User: The target is a ketosteroid isomerase-related protein from Actinomycetes.

Target sequence: MNRPDRVRALRISLGAATVASAAARLYPVAVRTVVRHNFRLFMAGDADALLRTFADDATLVLDGTHSWSGHHRGKAAIRAFLQRFLDENIRGDLHEVFVAGPPWRTRTAARFTDAAIDASGRIVYENHAMIVGRIRWGKIVHQQVFEDTQRVARFDEYLRRVSSESGTEDPGAQ

Starting binder sequence: MITPDARELAELLAESPEVRRLAHELRALLIRNFGIDPFAGSGDVSDEPDGPIPPEALHNLVVAMARAYLEARRQ

Predicted structure:
């Protein structure tokens, strides 16, 4: 290899390494941007926008012994979960979003806080969660929510109590 | 030609100042190291560090980076 060929080869190798390094910086930023955007749409009432980011066979997992717990498998089950979340008037914010790994094996963790407020403006539920996810080629394949399950169980009890009280009329004093 | 899904994503990403800063940095690196301006077909694009970029320029940048990376893997 003569001198001009060695310089060209070195310049191409340095350039490609620099581009690869910068691309590795860009990918996590793009994932974070999309995650925040789709969560914002979800909080605005658009569960289907967030649902589009799940793979067809994705799983959403919540621990505990409450009515929300378990493995929600596939888009139909996940849609039902997301819609119930909105129907119970739970709203919240994403805080830190962490992203690692390449497009075919991306890991995410996002800190999320939420609350539900009843018709009188009283807070009846609040929580703090870490949402841990796996993304493959732009689709969420697995997501698990780690949160205070005692608070979820108390919210579940509240919901049962309110439903029971709604169905019972006070006969009143004559 | 950008597909509808890729256009939607490019529009979203082009609104992020962090994405714009990285895109301008990467454009400069591609010009410097390969003599290729991925923004050339996108009209008049600002040279400011996080200036506006049209979605099609961002798409072309991503494609150029992917090709450069794959070529580096083959050497």
């Amino acid at each position: 290899m003569n001198r001009p060929d060695r310089v060209r080869a070195l310049r191409i190798s340095l350039g490609a390494a620099t581009v690869a390094s910068a691309a590795a910086r860009l990918y996590p930023v793009a994932v974070r941007t999309v995650v925040r955007h789709n969560f914002r749409l979800f909080m605005a009432g658009d569960a289907d926008a967030l649902l589009r980011t799940f793979a067809d066979d994705a799983t959403l997992v919540l621990d505990g012994t409450h009515s929300w717990s378990g493995h929600h498998r596939g888009k139909a089950a996940i849609r039902a979960f997301l819609q119930r979340f909105l129907d119970e008037n739970i709203r919240g914010d994403l805080h830190e979003v962490f992203v690692a790994g390449p497009p075919w094996r991306t890991r995410t963790a996002a800190r999320f806080t939420d609350a539900a407020i009843d018709a009188s403006g009283r807070i009846v539920y609040e929580n703090h969660a870490m949402i841990v996810g796996r993304i493959r080629w732009g689709k969420i394949v697995h997501q698990q929510v780690f949160e205070d399950t005692q608070r979820v169980a108390r919210f579940d009890e509240y919901l049962r109590r309110v439903s029971s009280e709604s169905g019972t009329e006070d006969p009143g004093a004559q | 030609m950008i597909t509808p899904d890729a256009r939607e994503l490019a529009e979203l990403l082009a609104e992020s100042p962090e994405v714009r800063r990285l895109a301008h940095e990467l454009r400069a690196l591609l010009i410097r190291n390969f003599g290729i301006d991925p923004f050339a077909g996108s009209g008049d694009v600002s040279d400011e560090p996080d200036g506006p970029i049209p979605p099609e320029a961002l798409h072309n940048l991503v494609v150029a980076m992917a090709r450069a990376y794959l070529e580096a893997r083959r050497q």

Expert: All structures and outcomes here are predicted rather than measured, so real binding may differ.

User: Is binding to the target diminished in the binder's Glu18→Met variant?

Expert: Yes, predicted binding is greatly diminished. Glu18, on helix 2, rests against target Val29 and forms a salt bridge with target Arg32. Methionine has no charge to pair with arginine, which may explain the loss, though the variant cannot be placed reliably on the target. Glu18 stays.

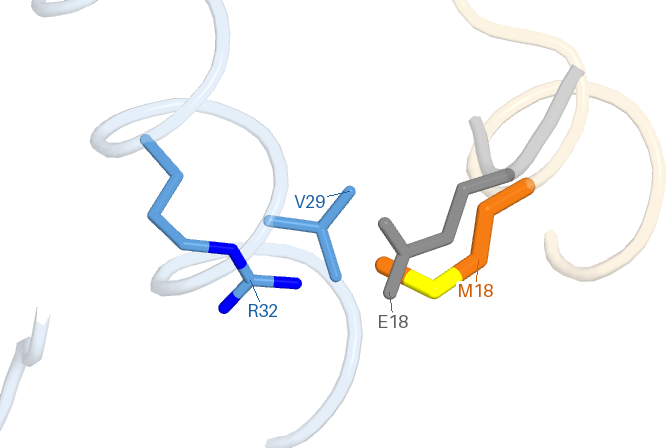
Glu18→Met is overlaid on the earlier pose near target Val29 and Arg32, with the old side chain gray, the new one orange and target residues blue. These views use one predicted model apiece and draw its polar contacts as dashes; some don't hold up in repeat predictions, and the text doesn't count them.

User: Does Leu22→Ala confer improved recognition of the target?

Expert: No, recognition is predicted to worsen. Leu22, on helix 2, lies against target Arg25, Leu26 and Val29. The variant's position is uncertain, but alanine is probably too short to cover that patch. Leu22 stays.

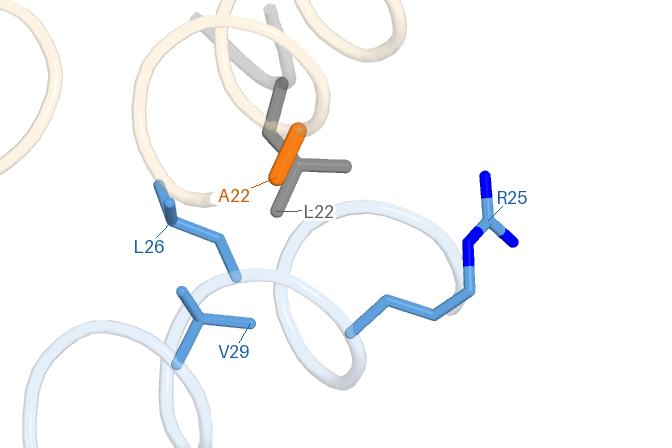
Leu22→Ala is shown with target Arg25, Leu26 and Val29.

User: Is Leu13→Trp/Leu29→Asn better, worse, or the same for binding as the parent sequence, meaning the best so far?

Expert: Far worse, by prediction. Leu13 on helix 1 meets target Ala30 and Thr33, while Leu29 on helix 2 meets target Thr18. No dependable binding arrangement emerges for the variant. Tryptophan may crowd its site, and polar asparagine may spoil a hydrophobic contact. Neither is kept.

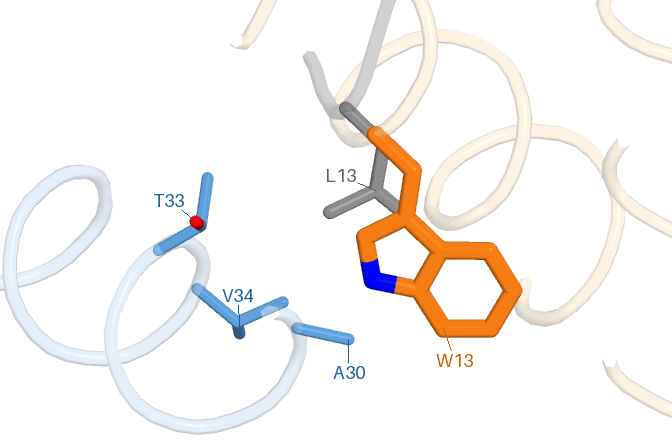
Leu13→Trp is shown with target Ala30, Thr33 and Val34.

User: After Asp5→Arg/Tyr69→Ile, does the binder bind more or less avidly?

Expert: More avidly, the prediction suggests. Neither original residue has a consistent target contact. Ile69 on helix 3 now grazes target Ala20, and binder Leu26 gains contact with target Val19. Arg5 on helix 1 sits near target Arg52, a normally repulsive pairing, so improved packing seems the likelier cause, though neither substitution is tested alone. Both enter the parent sequence.

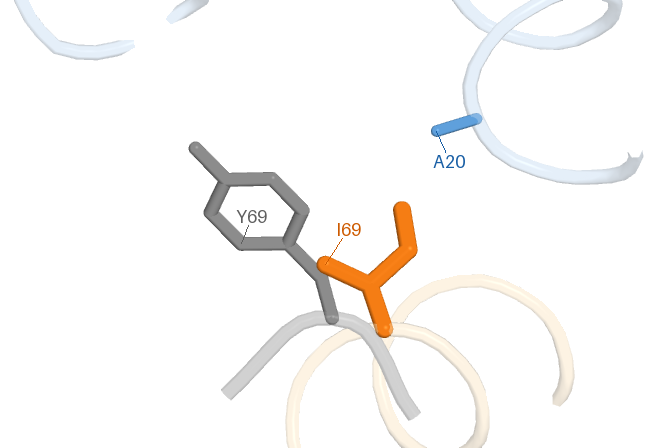
Tyr69→Ile is shown with target Ala20.

User: If Leu26→Phe/Phe34→Tyr were made, would you call the result a stronger or weaker binder?

Expert: Much weaker, as modelled. On helix 2, Phe26 keeps leucine's contact with target Val19 and adds Ala22. Phe34 covers target Gly15, Ala16 and Val19, whereas Tyr34 retains only Val19. Helix 3 gains contacts with target Ala23, Leu26 and Trp104, so the extra bulk or the hydroxyl may shift the binder into a poorer fit. The parent sequence stands.

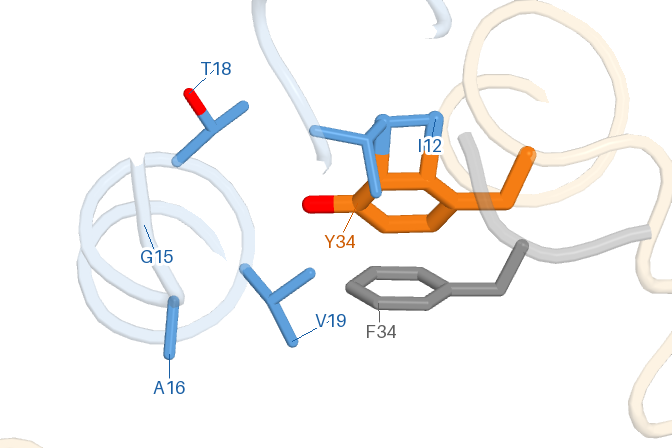
Phe34→Tyr is shown with target Ile12, Gly15, Ala16, Thr18 and Val19.

User: Pick the word for the Gln75→Phe variant's binding: stronger or weaker?

Expert: Neither; it is computed to be about equal. Gln75, the binder's last residue, touches target Ile12, and phenylalanine reaches target Ala9 as well. A chain end may be too mobile to profit from that. Gln75 stays.

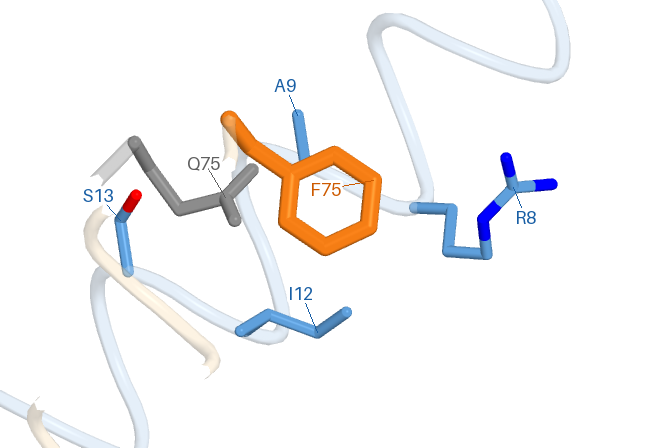
Gln75→Phe is shown with target Arg8, Ala9, Ile12 and Ser13.

User: Is binding diminished in the Ala68→Val variant?

Expert: No, it is predicted to be enhanced. Ala68 on helix 3 only brushes target Ala16, while valine settles against target Val19. Its two extra methyl groups probably fill space beside that hydrophobic side chain. Val68 joins the parent sequence.

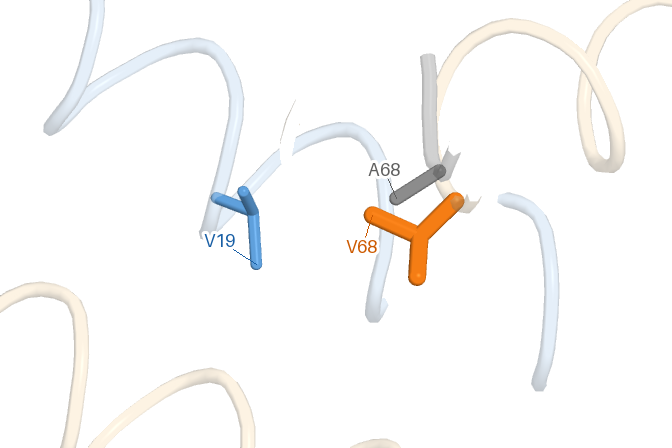
Ala68→Val is shown with target Val19.

User: Does Leu26→Ala/Asn33→His confer improved recognition?

Expert: Yes, modelled recognition improves. In the parent sequence, binder Leu26 contacts target Val19, Ala22, Ala23 and Leu26; alanine merely skims Ala22. His33, further along helix 2, lies on target Gly15 as asparagine does, and binder Ile69 gains contact with target Val19. A smaller residue at 26 may let its neighbours seat better, or histidine may cover the glycine more fully. Both are carried forward.

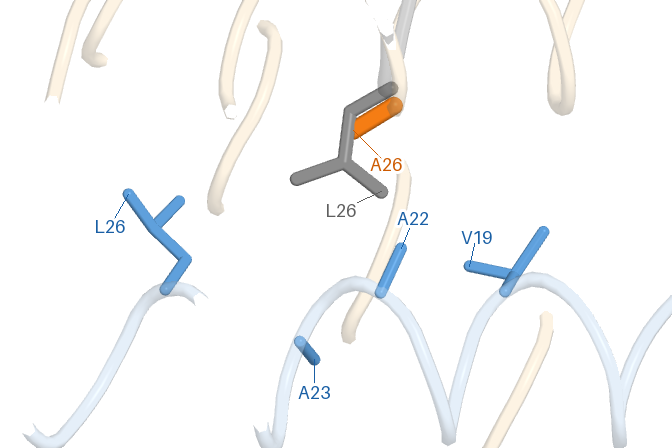
Leu26→Ala is shown with target Val19, Ala22, Ala23 and Leu26.

User: Is Phe34→Leu/Met65→Arg better, worse, or the same as the parent sequence for binding?

Expert: Far worse, according to the prediction. Phe34 spans target Gly15, Ala16 and Val19, and Met65 on helix 3 meets target Val19 and Ala23. The variant has no trustworthy placement. Losing the broad ring, putting a charge against a nonpolar patch, or both could be responsible. Neither is kept.

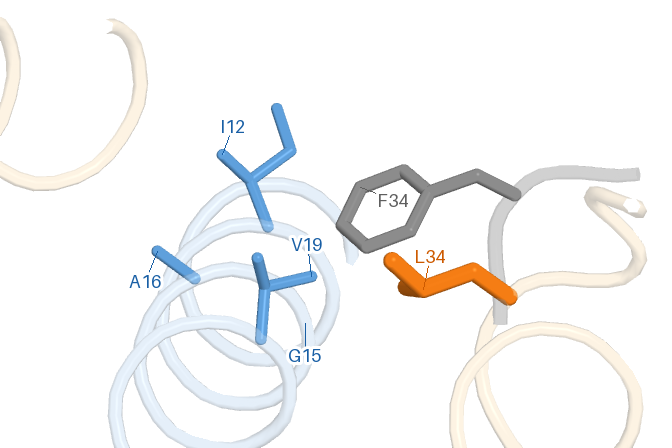
Phe34→Leu is shown with target Ile12, Gly15, Ala16 and Val19.

User: After Ile2→Met/Gln75→Arg, does the binder bind more or less avidly?

Expert: Apparently neither; predicted binding looks unchanged. Position 2 makes no lasting target contact with either side chain, and Arg75, like Gln75, only grazes target Ile12. Both chain ends seem peripheral, and the parent sequence stands.

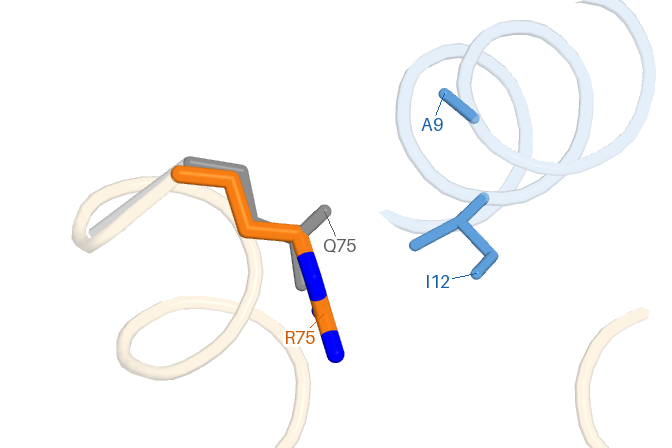
Gln75→Arg is shown with target Ala9 and Ile12.

User: If Leu12→Glu/Phe34→Tyr were made, would the binder be stronger or weaker?

Expert: It is expected to be much weaker. Leu12 on helix 1 nestles against target Thr33, Val34 and His37. Of these, glutamate keeps only His37, adding a hydrogen bond to it and a salt bridge to target Arg40. Tyr34 still touches target Gly15 and Val19 but trades packing against Ala16 for a hydrogen bond to its backbone. Binder Val19 also loses target Leu26. The new polar bonds may not repay the lost packing and the cost of shedding water. Neither substitution is kept.

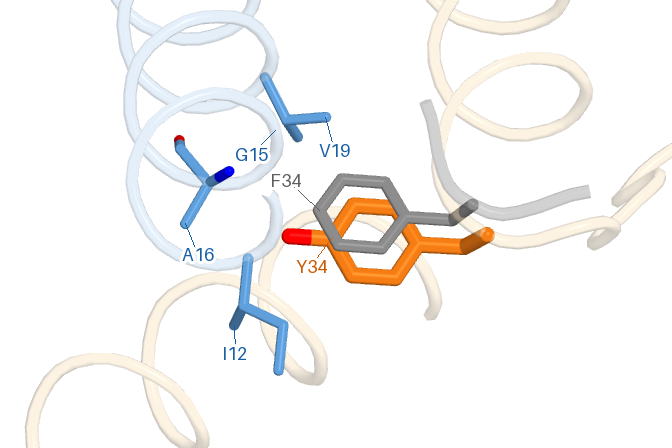
Phe34→Tyr is shown with target Ile12, Gly15, Ala16 and Val19.

User: Which word fits the Leu12→Ile/Ala66→Phe variant's binding: stronger or weaker?

Expert: Neither; it is modelled as about equal. Ile12 holds target Val34 and His37 but gives up Thr33. Binder Leu9 and Leu13 pick up target Val34, while binder Val19 loses target Leu26, so the changes may cancel. Position 66 on helix 3 has no stable target contact either way. The parent sequence stands.

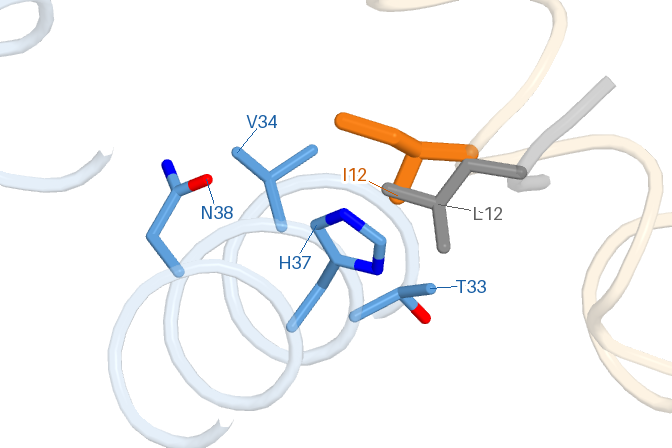
Leu12→Ile is shown with target Thr33, Val34, His37 and Asn38.

User: Is binding diminished in the Glu18→Tyr variant?

Expert: Yes, predicted binding falls sharply. Tyrosine preserves the contact with target Val29 but not the salt bridge to target Arg32, and binder Val19 parts from target Leu26. As with methionine, the missing negative charge is the likely cause. Glu18 stays.

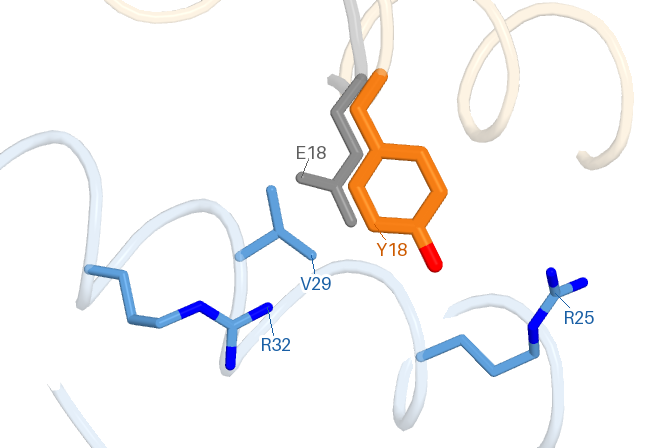
Glu18→Tyr is shown with target Arg25, Val29 and Arg32.

User: Does Glu25→Trp/Ala26→Met confer improved recognition?

Expert: No, computed recognition worsens greatly. Glu25 on helix 2 forms a salt bridge with target Arg25, whereas tryptophan simply leans on target Ala22 and Arg25. Met26 extends from alanine's light touch on target Ala22 to press against Val19, Ala22 and Ala23. The lost charge pair or renewed crowding could each hurt. Neither is kept.

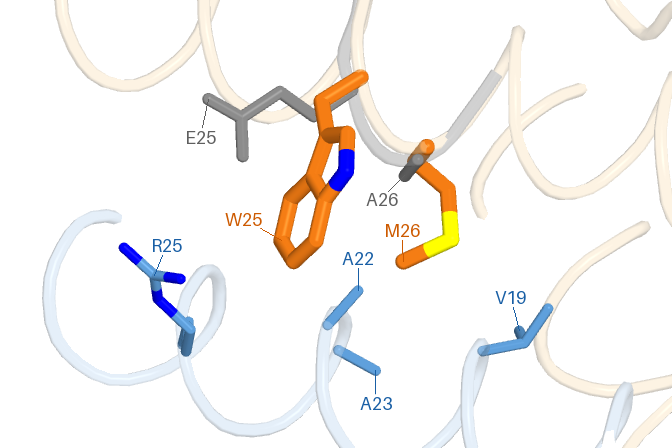
Glu25→Trp/Ala26→Met is shown with target Val19, Ala22, Ala23 and Arg25.

User: Is Ala26→Lys/Gln75→His better, worse, or the same as the parent sequence?

Expert: Far worse in predicted binding. Lys26 lies against target Ala22 and brings a positive charge near target Arg25, while His75 loses the faint contact with target Ile12. Binder Val68 gains target Ala16, but binder Val19 loses target Leu26. Since position 75 tolerates other substitutions, lysine's charge and length are the likelier culprits. The parent sequence stands.

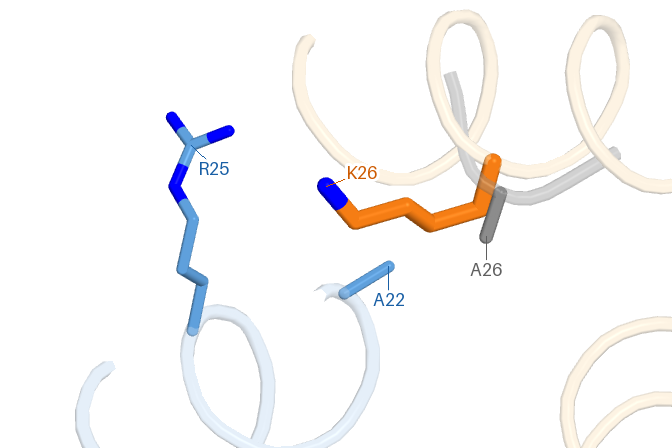
Ala26→Lys is shown with target Ala22 and Arg25.

User: After Ser16→Thr/Glu18→Met, does the binder bind more or less avidly?

Expert: Less avidly, it seems from the prediction. Loop position 16 just brushes target Thr33 as either serine or threonine. Met18 keeps target Val29 but lacks the salt bridge to Arg32, again suggesting that packing cannot replace the charge. Neither is kept.

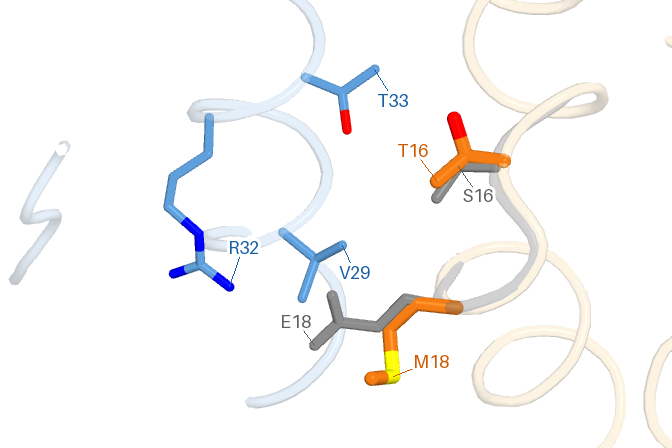
Ser16→Thr/Glu18→Met is shown with target Val29, Arg32 and Thr33.

User: Which design is best overall?

Expert: The variant carrying Asp5→Arg/Leu26→Ala/Asn33→His/Ala68→Val/Tyr69→Ile. It is predicted to bind far better than the start, with a confidently modelled interface.

Final sequence: MITPRARELAELLAESPEVRRLAHEARALLIRHFGIDPFAGSGDVSDEPDGPIPPEALHNLVVAMARVILEARRQ

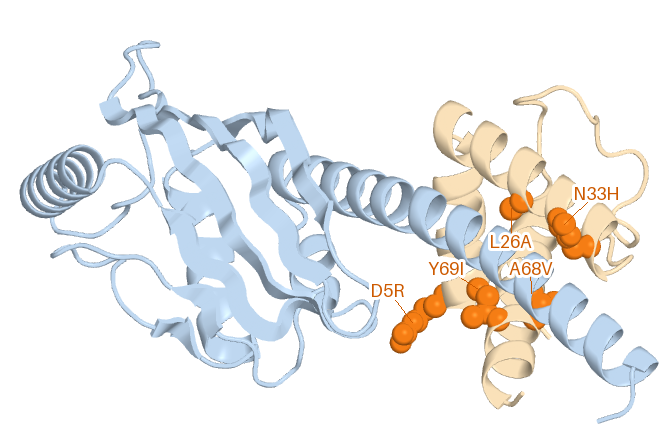
The final complex has the target in pale blue and the binder in pale orange, with side chains that differ from the start as orange spheres.

User: What does this target want from a binder?

Expert: The predictions favor hydrophobic cover along the target's helical stretch from Gly15 to His37. Binder Leu12 and Leu13 cover the end around target Ala30 to His37, with isoleucine apparently tolerated at 12. Binder Val19 and Leu22 meet target Leu26, and Leu29 meets target Thr18. Binder Leu30, Phe34, Met65, Val68 and Ile69 surround target Val19, while His33 lies over target Gly15.

They also favor acidic side chains at binder positions 18 and 25, facing target Arg32 and Arg25 respectively, and a small residue at 26. The evidence is cleanest for Glu18, Leu22 and Val68, whose positions are changed singly; the rest comes from paired substitutions or contacts alone.

The predictions argue against neutralizing Glu18 or shortening Leu22 and, less certainly, against bulk or positive charge at 26, replacing Phe34, or putting polar groups at 12, 29 or 65. Substitutions at the chain ends appear to offer little.